# Mutating a minibinder against a cyanobacterial methyltransferase

The target is a methyltransferase from Cyanophyceae, the cyanobacteria, possibly just one domain of it. The site spans several beta strands and the neighbouring helices and loops.

Target sequence: MESFDAILCGTAIVYFRDIPASLRNWYCWLKPGGIVAFSCCSERSCEAPLLVKVCAKYGIRLLNINEPTGTPEKCCNLLQEVGFQNVQVQTKQLGFYRDVEELGQWNGMWFHPRENPLSQLTSEQMEKLKAEYRKEVEERATVQGVWYENMTFFVTGQKA

Starting minibinder, 77 residues: MSYFEIDFEELAEALEEMPGIDLSKKKLIIAFRVFYDAETGKLGFSVLPSSNNPSEEEREAFKEAAEEILYEELGIR

Computed backbone of the complex, before any changes:
Amino acid sequence: MESFDAILCGTAIVYFRDIPASLRNWYCWLKPGGIVAFSCCSERSCEAPLLVKVCAKYGIRLLNINEPTGTPEKCCNLLQEVGFQNVQVQTKQLGFYRDVEELGQWNGMWFHPRENPLSQLTSEQMEKLKAEYRKEVEERATVQGVWYENMTFFVTGQKA
Amino acid sequence: MSYFEIDFEELAEALEEMPGIDLSKKKLIIAFRVFYDAETGKLGFSVLPSSNNPSEEEREAFKEAAEEILYEELGIR
């Protein structure tokens, strides 16, 4: 228990099945005065919002993996509810323009810690989703490519 | 598949800019990454070296204990 001075979790927090439970465990692992830090993306970042939109056209409700930590307020609440103090969030825009063909070639891969509704699709259904996703990416193209949003949060908390 | 190593560097830079955060005197730091293995369809996990590691023996003992618990939390065991 109380063995670590700091716990640093990169953009990995969204993969945990029960984020509050994990943060409570990490709180217990930290010494008094210990620090937790993690990074995550806004709920508007990366491929997830577009994939959710595309799947919805076919009656498929896809969960946005970034949603539980998807705003600075959500990040703060998660740490404060566990008992962390001096909670801070720094936001950085790490987005950039990506090549249309690179971004539009989704291979069908998707992960969420609680469920994956895409696992039940036929190959025919999956190819329709890939084509619709590619179409949506192509529609967003400019001479610079496609803007790939990545609003990243860097979050810290301290155990009293 | 993206690796946390890039995010880890960005996290370290952000921490240096945050008021009241000072890791220079922290001895036992655990840092870790999670990645998706498309070939197996499962998550992978590893503990990364800390900047203020004690002896290698002490570091390995903490790494093994942390990995066991984190595997359970991620649901990959």
């Amino acid at each position: 228990m109380e063995s670590f001075d700091a716990i640093l979790c990169g953009t990995a927090i969204v993969y945990f099945r029960d984020i509050p439970a994990s943060l409570r465990n990490w709180y217990c692992w930290l010494k008094p005065g210990g620090i937790v830090a993690f990074s995550c993306c806004s709920e508007r970042s990366c491929e997830a919002p577009l994939l959710v939109k595309v799947c919805a056209k076919y009656g498929i409700r896809l969960l946005n993996i970034n949603e539980p930590t998807g705003t600075p307020e959500k990040c703060c609440n998660l740490l404060q509810e566990v008992g962390f103090q001096n909670v801070q969030v720094q936001t950085k825009q790490l987005g950039f323009y990506r090549d249309v063909e690179e971004l539009g070639q989704w291979n069908g891969m998707w992960f969420h810690p609680r469920e994956n509704p895409l696992s039940q699709l036929t190959s025919e259904q999956m190819e329709k989703l890939k084509a619709e996703y590619r179409k949506e990416v192509e529609e967003r193209a400019t001479v610079q490519g496609v803007w790939y949003e990545n609003m990243t949060f860097f979050v810290t908390g301290q155990k009293a | 598949m993206s690796y946390f190593e890039i995010d880890f560097e960005e996290l370290a830079e952000a921490l240096e800019e945050m008021p009241g955060i000072d890791l220079s005197k922290k001895k036992l730091i655990i840092a870790f990454r999670v990645f998706y293995d498309a070939e197996t369809g499962k998550l992978g996990f590893s503990v990364l070296p800390s900047s203020n590691n004690p002896s290698e023996e002490e570091r390995e003992a903490f790494k093994e204990a942390a990995e066991e618990i984190l595997y359970e939390e991620l649901g990959i065991r």

Every structure and binding outcome here is computed, not measured. Each candidate is built on and compared with the reference, the best design so far.

## Candidate 1: L23R and E73Q

Q: Do L23R and E73Q damage predicted binding?

A: They do; binding suffers. Originally, binder loop residue Leu23 touches target Leu8, while Glu73, in the binder's second helix, hydrogen-bonds to target Ser22, Asn25 and Trp26. The mutant cannot be placed reliably, so its contacts offer no explanation.

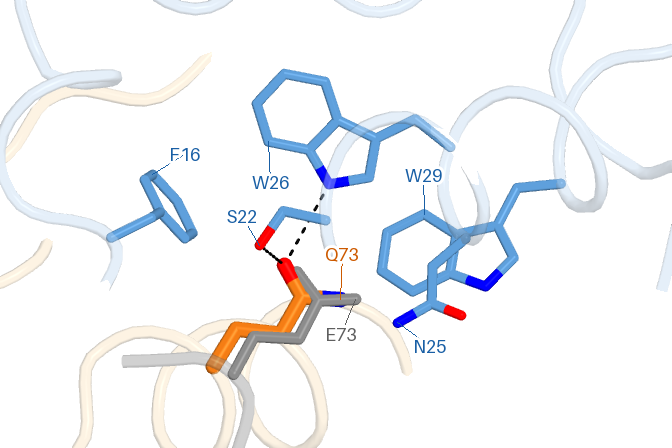
E73Q near target Phe16, Ser22, Asn25 and Trp26, with the old side chain gray, the new one orange and target residues blue. Dashes in these pictures mark polar contacts in a single prediction; the text goes by what most predictions agree on, which may be fewer bonds.

## Candidate 2: I21S

Q: Does I21S tighten or loosen the modelled complex?

A: It tightens it greatly, and this becomes the reference. Binder loop residue Ile21 rested against target Ile35, which serine only grazes. Elsewhere, binder Val34 gains a backbone hydrogen bond with target Gly10, and binder Ala38 with target Asn107. Removing bulk may let the binder settle better.

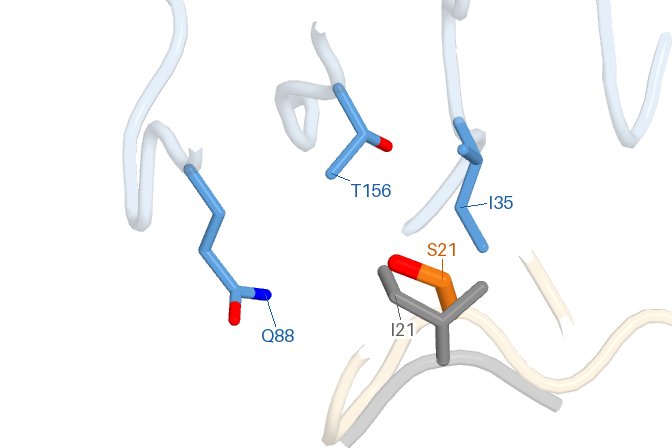
I21S beside target Ile35, Gln88 and Thr156.

## Candidate 3: L28A

Q: Does L28A improve predicted recognition of the target?

A: No, recognition worsens. In the binder's first strand, Leu28 contacts target Ser3 and Phe4. Alanine keeps the backbone pairing but loses Ser3, and the new bonds to target Gly10 and Asn107 disappear. The larger side chain probably helps seat the strand.

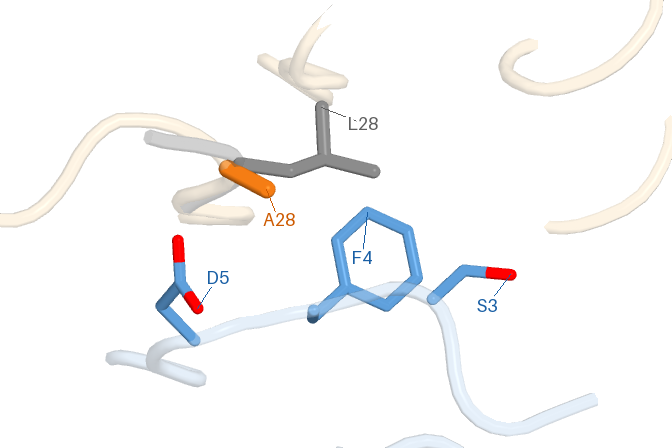
L28A beside target Ser3, Phe4 and Asp5.

## Candidate 4: D7E and L28A

Q: True or false: D7E with L28A strengthens predicted binding.

A: False; binding gets weaker. Binder loop residue Asp7 brushes target Thr11, while glutamate finds no lasting partner. Binder Ala28 again loses target Ser3, and L28A alone could account for the decline.

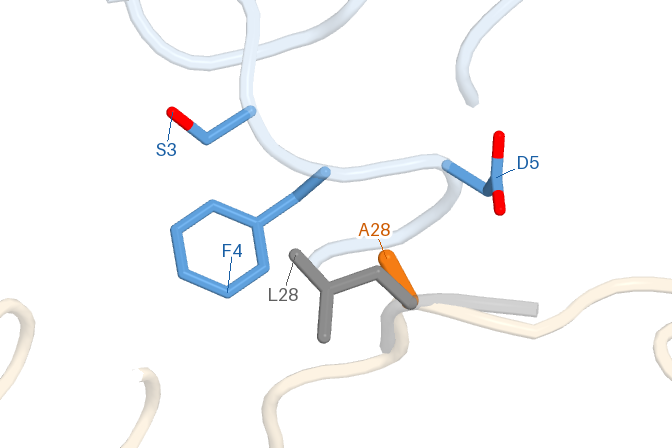
L28A with target Ser3, Phe4 and Asp5.

## Candidate 5: E58L

Q: Does E58L damage computed binding?

A: It does; binding suffers badly. Neither side chain at this position in the binder's second helix contacts the target consistently. Hydrogen bonds to target Gly10 and Asn107 vanish elsewhere, but no direct contact explains why.

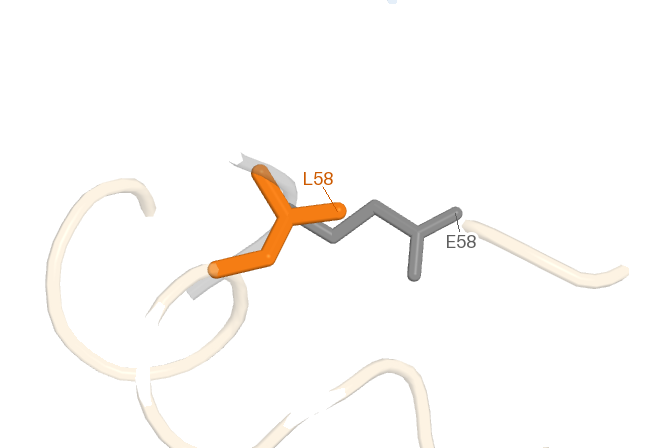
E58L, with the old binder laid onto the new pose and no target residue close enough to draw.

## Candidate 6: E73D

Q: In the model, does E73D tighten or loosen the complex?

A: It loosens it sharply. Binder Asp73 still touches target Phe16 but loses glutamate's hydrogen bonds to target Ser22, Asn25 and Trp26. Aspartate has the same charge and is one carbon shorter, suggesting that reach matters.

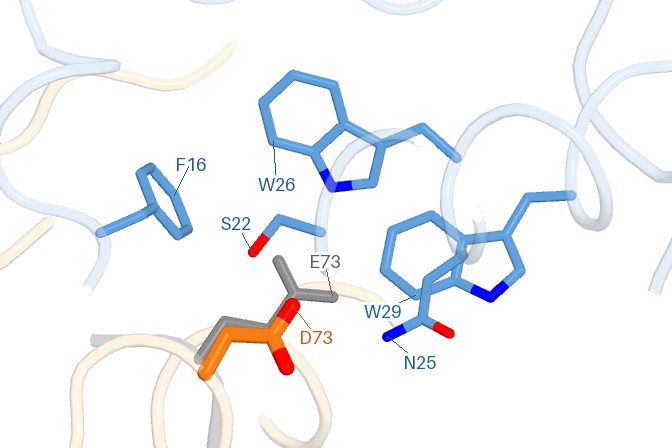
E73D near target Phe16, Ser22, Asn25 and Trp26.

## Candidate 7: I30L and E68K

Q: Do I30L and E68K confer better predicted recognition?

A: Yes, recognition improves, and both join I21S in the reference. On the binder's first strand, Leu30 keeps isoleucine's contacts with target Phe4 and Ile7 and adds Trp29. Binder helix residue 68 lies against that tryptophan as either glutamate or lysine. Leucine's shape may suit this hydrophobic patch better, but neither mutation is tested alone.

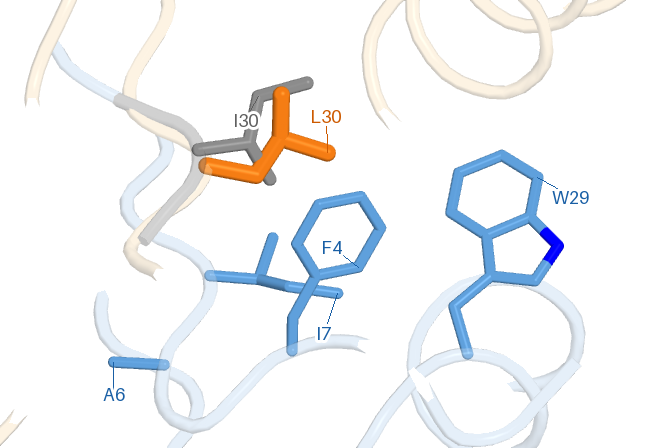
I30L among target Phe4, Ala6, Ile7 and Trp29.

## Candidate 8: E73D and L74I

Q: True or false: E73D with L74I strengthens modelled binding.

A: False; binding weakens. Binder helix residue 74 touches target Phe16 either way, but Asp73 again lacks the hydrogen bonds to target Ser22, Asn25 and Trp26, the likelier cause.

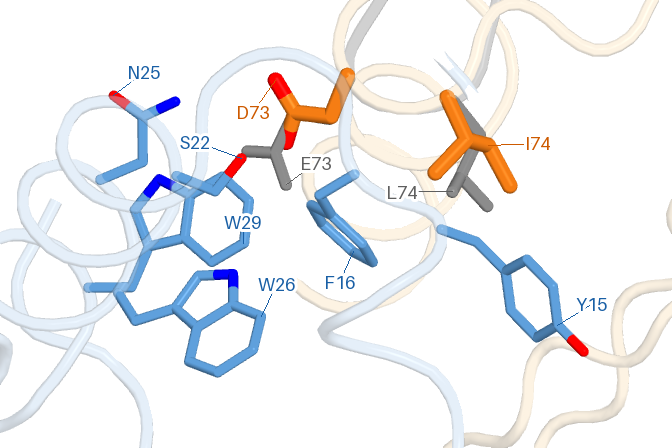
E73D and L74I near target Tyr15, Phe16, Ser22, Asn25 and Trp26.

## Candidate 9: Y3Q

Q: Does Y3Q harm predicted binding?

A: It doesn't; binding is about the same, and the reference stays. Binder loop residue Tyr3 nestles against target Tyr15, Ile65, Trp110 and Phe111, whereas glutamine holds no steady contact. This extensive packing appears dispensable.

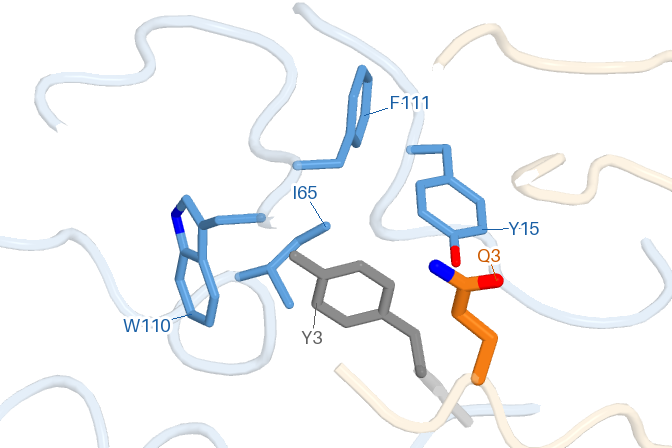
Y3Q near target Tyr15, Ile65, Trp110 and Phe111.

## Candidate 10: S21V and E72N

Q: Do S21V and E72N tighten or loosen the modelled complex?

A: Neither; it is essentially unchanged, so they are not kept. Binder Val21 touches target Thr156 without serine's hydrogen bond, and binder helix residue 72 keeps its backbone bond to target Arg17. Being smaller than isoleucine may matter more than polarity at position 21.

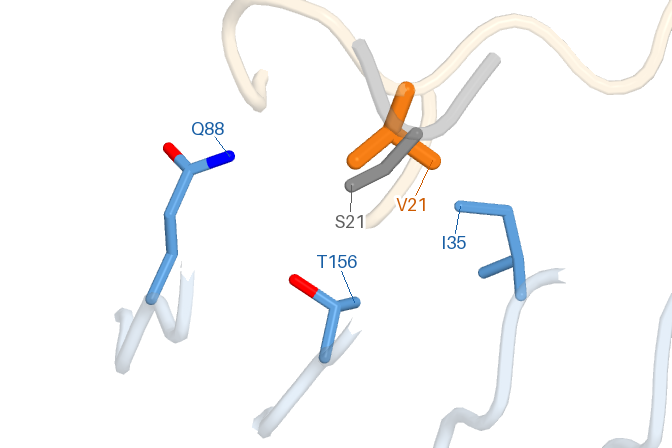
S21V beside target Ile35, Gln88 and Thr156.

## Candidate 11: L23I

Q: Does L23I improve computed recognition?

A: No; recognition is about the same, and the reference stands. Both side chains contact target Leu8 from the binder's loop, consistent with their similar size and hydrophobicity.

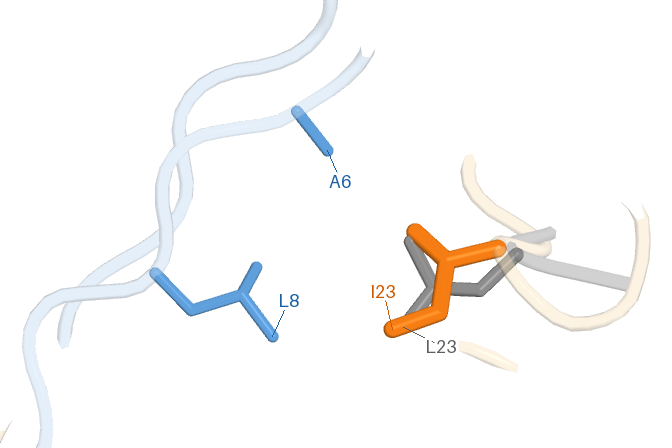
L23I beside target Ala6 and Leu8.

## Candidate 12: L15F and L74M

Q: True or false: L15F with L74M strengthens predicted binding.

A: False; binding gets much weaker. In the binder's first helix, Phe15 adds target Leu8 and Ile35 to leucine's partners, Ala37 and Thr156. However, the adjoining binder loop loses hydrogen bonds to target Gln88 and Thr156. The ring may crowd this region, though binder Met74, still touching target Phe16, could share the blame.

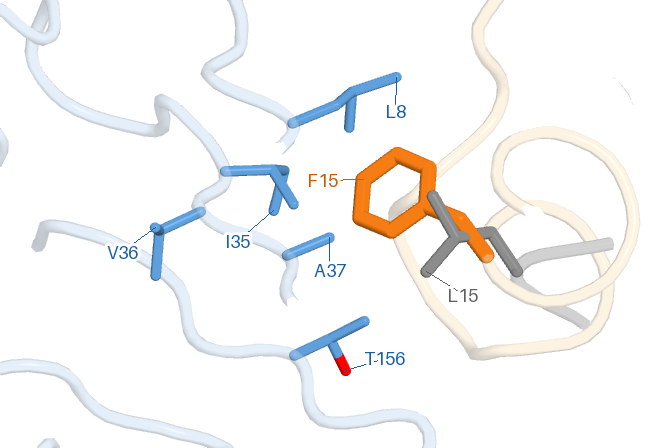
L15F among target Leu8, Ile35, Ala37 and Thr156.

## Candidate 13: S2T and L23V

Q: Do S2T and L23V damage modelled binding?

A: They don't; binding is stable, though neither is carried forward. In the binder's loops, Thr2 loses serine's backbone bond to target Tyr148, and Val23 trades target Leu8 for Ala6 and Ile35. Position 23 seems to accept various aliphatic side chains.

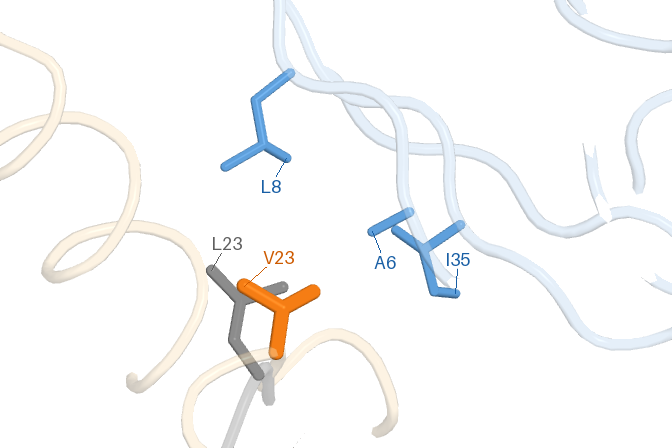
L23V near target Ala6, Leu8 and Ile35.

## Candidate 14: F32N and A61P

Q: Do F32N and A61P tighten or loosen the computed complex?

A: They loosen it. Binder Asn32 preserves the strand pairing and contact with target Cys9, but loses phenylalanine's aromatic partners, target Phe16 and Trp26. Binder Pro61 meets target Ser3, which alanine only skimmed, yet proline tends to disrupt helices like this one. Either change could be responsible.

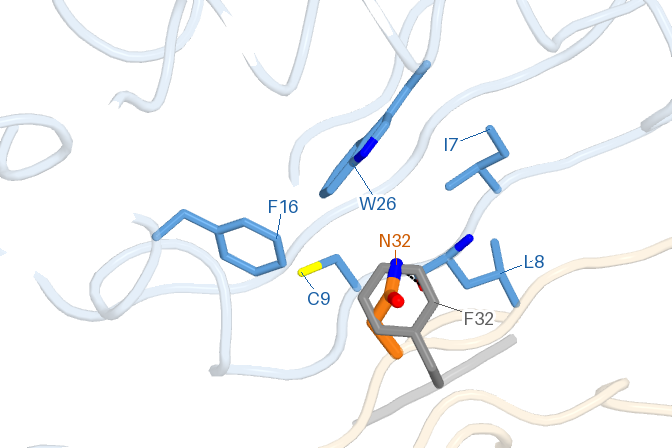
F32N near target Leu8, Cys9, Phe16 and Trp26.

## Candidate 15: I6V

Q: Does I6V confer improved recognition in the model?

A: No; recognition is essentially unaffected, and the reference remains. In the binder's opening loop, valine still contacts target Thr11 and Phe154 and adds Ser39, so isoleucine's extra carbon seems unnecessary.

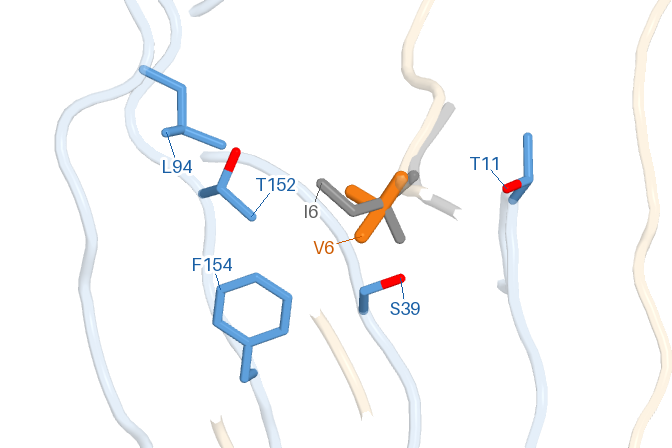
I6V near target Thr11, Ser39 and Phe154.

## Candidate 16: L30R and A38L

Q: True or false: L30R with A38L strengthens predicted binding.

A: False; binding gets far weaker, and no trustworthy arrangement of the complex emerges. In the reference, binder Leu30 sits among target Phe4, Ile7 and Trp29, while binder loop residue Ala38 hardly reaches target Asn107 and Met109. Burying arginine's charge is a plausible problem, but A38L may contribute.

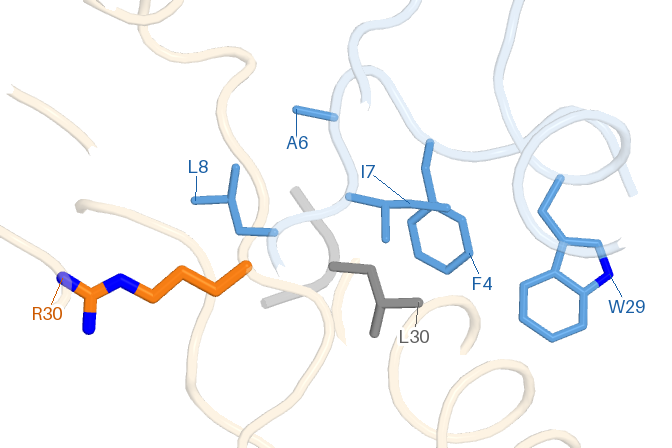
L30R near target Phe4, Ile7 and Trp29.

## The final design

The best design is candidate 7, carrying I21S, I30L and E68K. It is predicted to bind far better than the start, with a confidently modelled interface.

Final sequence: MSYFEIDFEELAEALEEMPGSDLSKKKLILAFRVFYDAETGKLGFSVLPSSNNPSEEEREAFKEAAEKILYEELGIR

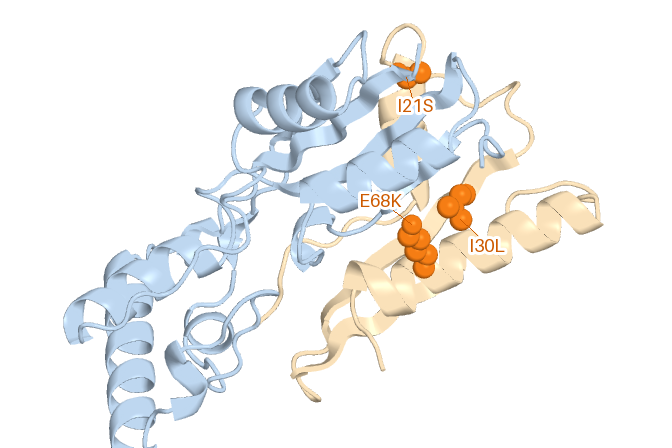
The final complex, with the target pale blue, the binder pale orange and side chains that differ from the start as orange spheres.

## What this target wants

The predictions favor a binder strand, residues 28 to 32, whose backbone pairs with the target between Asp5 and Gly10. Its side chains should be substantial and hydrophobic: Leu28 against target Phe4, Leu30 against target Ile7 and Trp29, and probably Phe32 against target Phe16 and Trp26. They also favor glutamate at binder position 73, long enough to hydrogen-bond to target Ser22, Asn25 and Trp26, and a small residue at 21. Binder Lys68 accompanies Leu30, with its own contribution unresolved.

Binder positions 3, 6 and 23 look more forgiving, although the tolerated replacements at 6 and 23 are all aliphatic. The models argue against shortening binder Leu28 or Glu73, or putting leucine at 58. Paired mutations also suggest, less firmly, avoiding an aromatic ring at 15, arginine at 23 or 30, a small polar residue at 32 and proline at 61.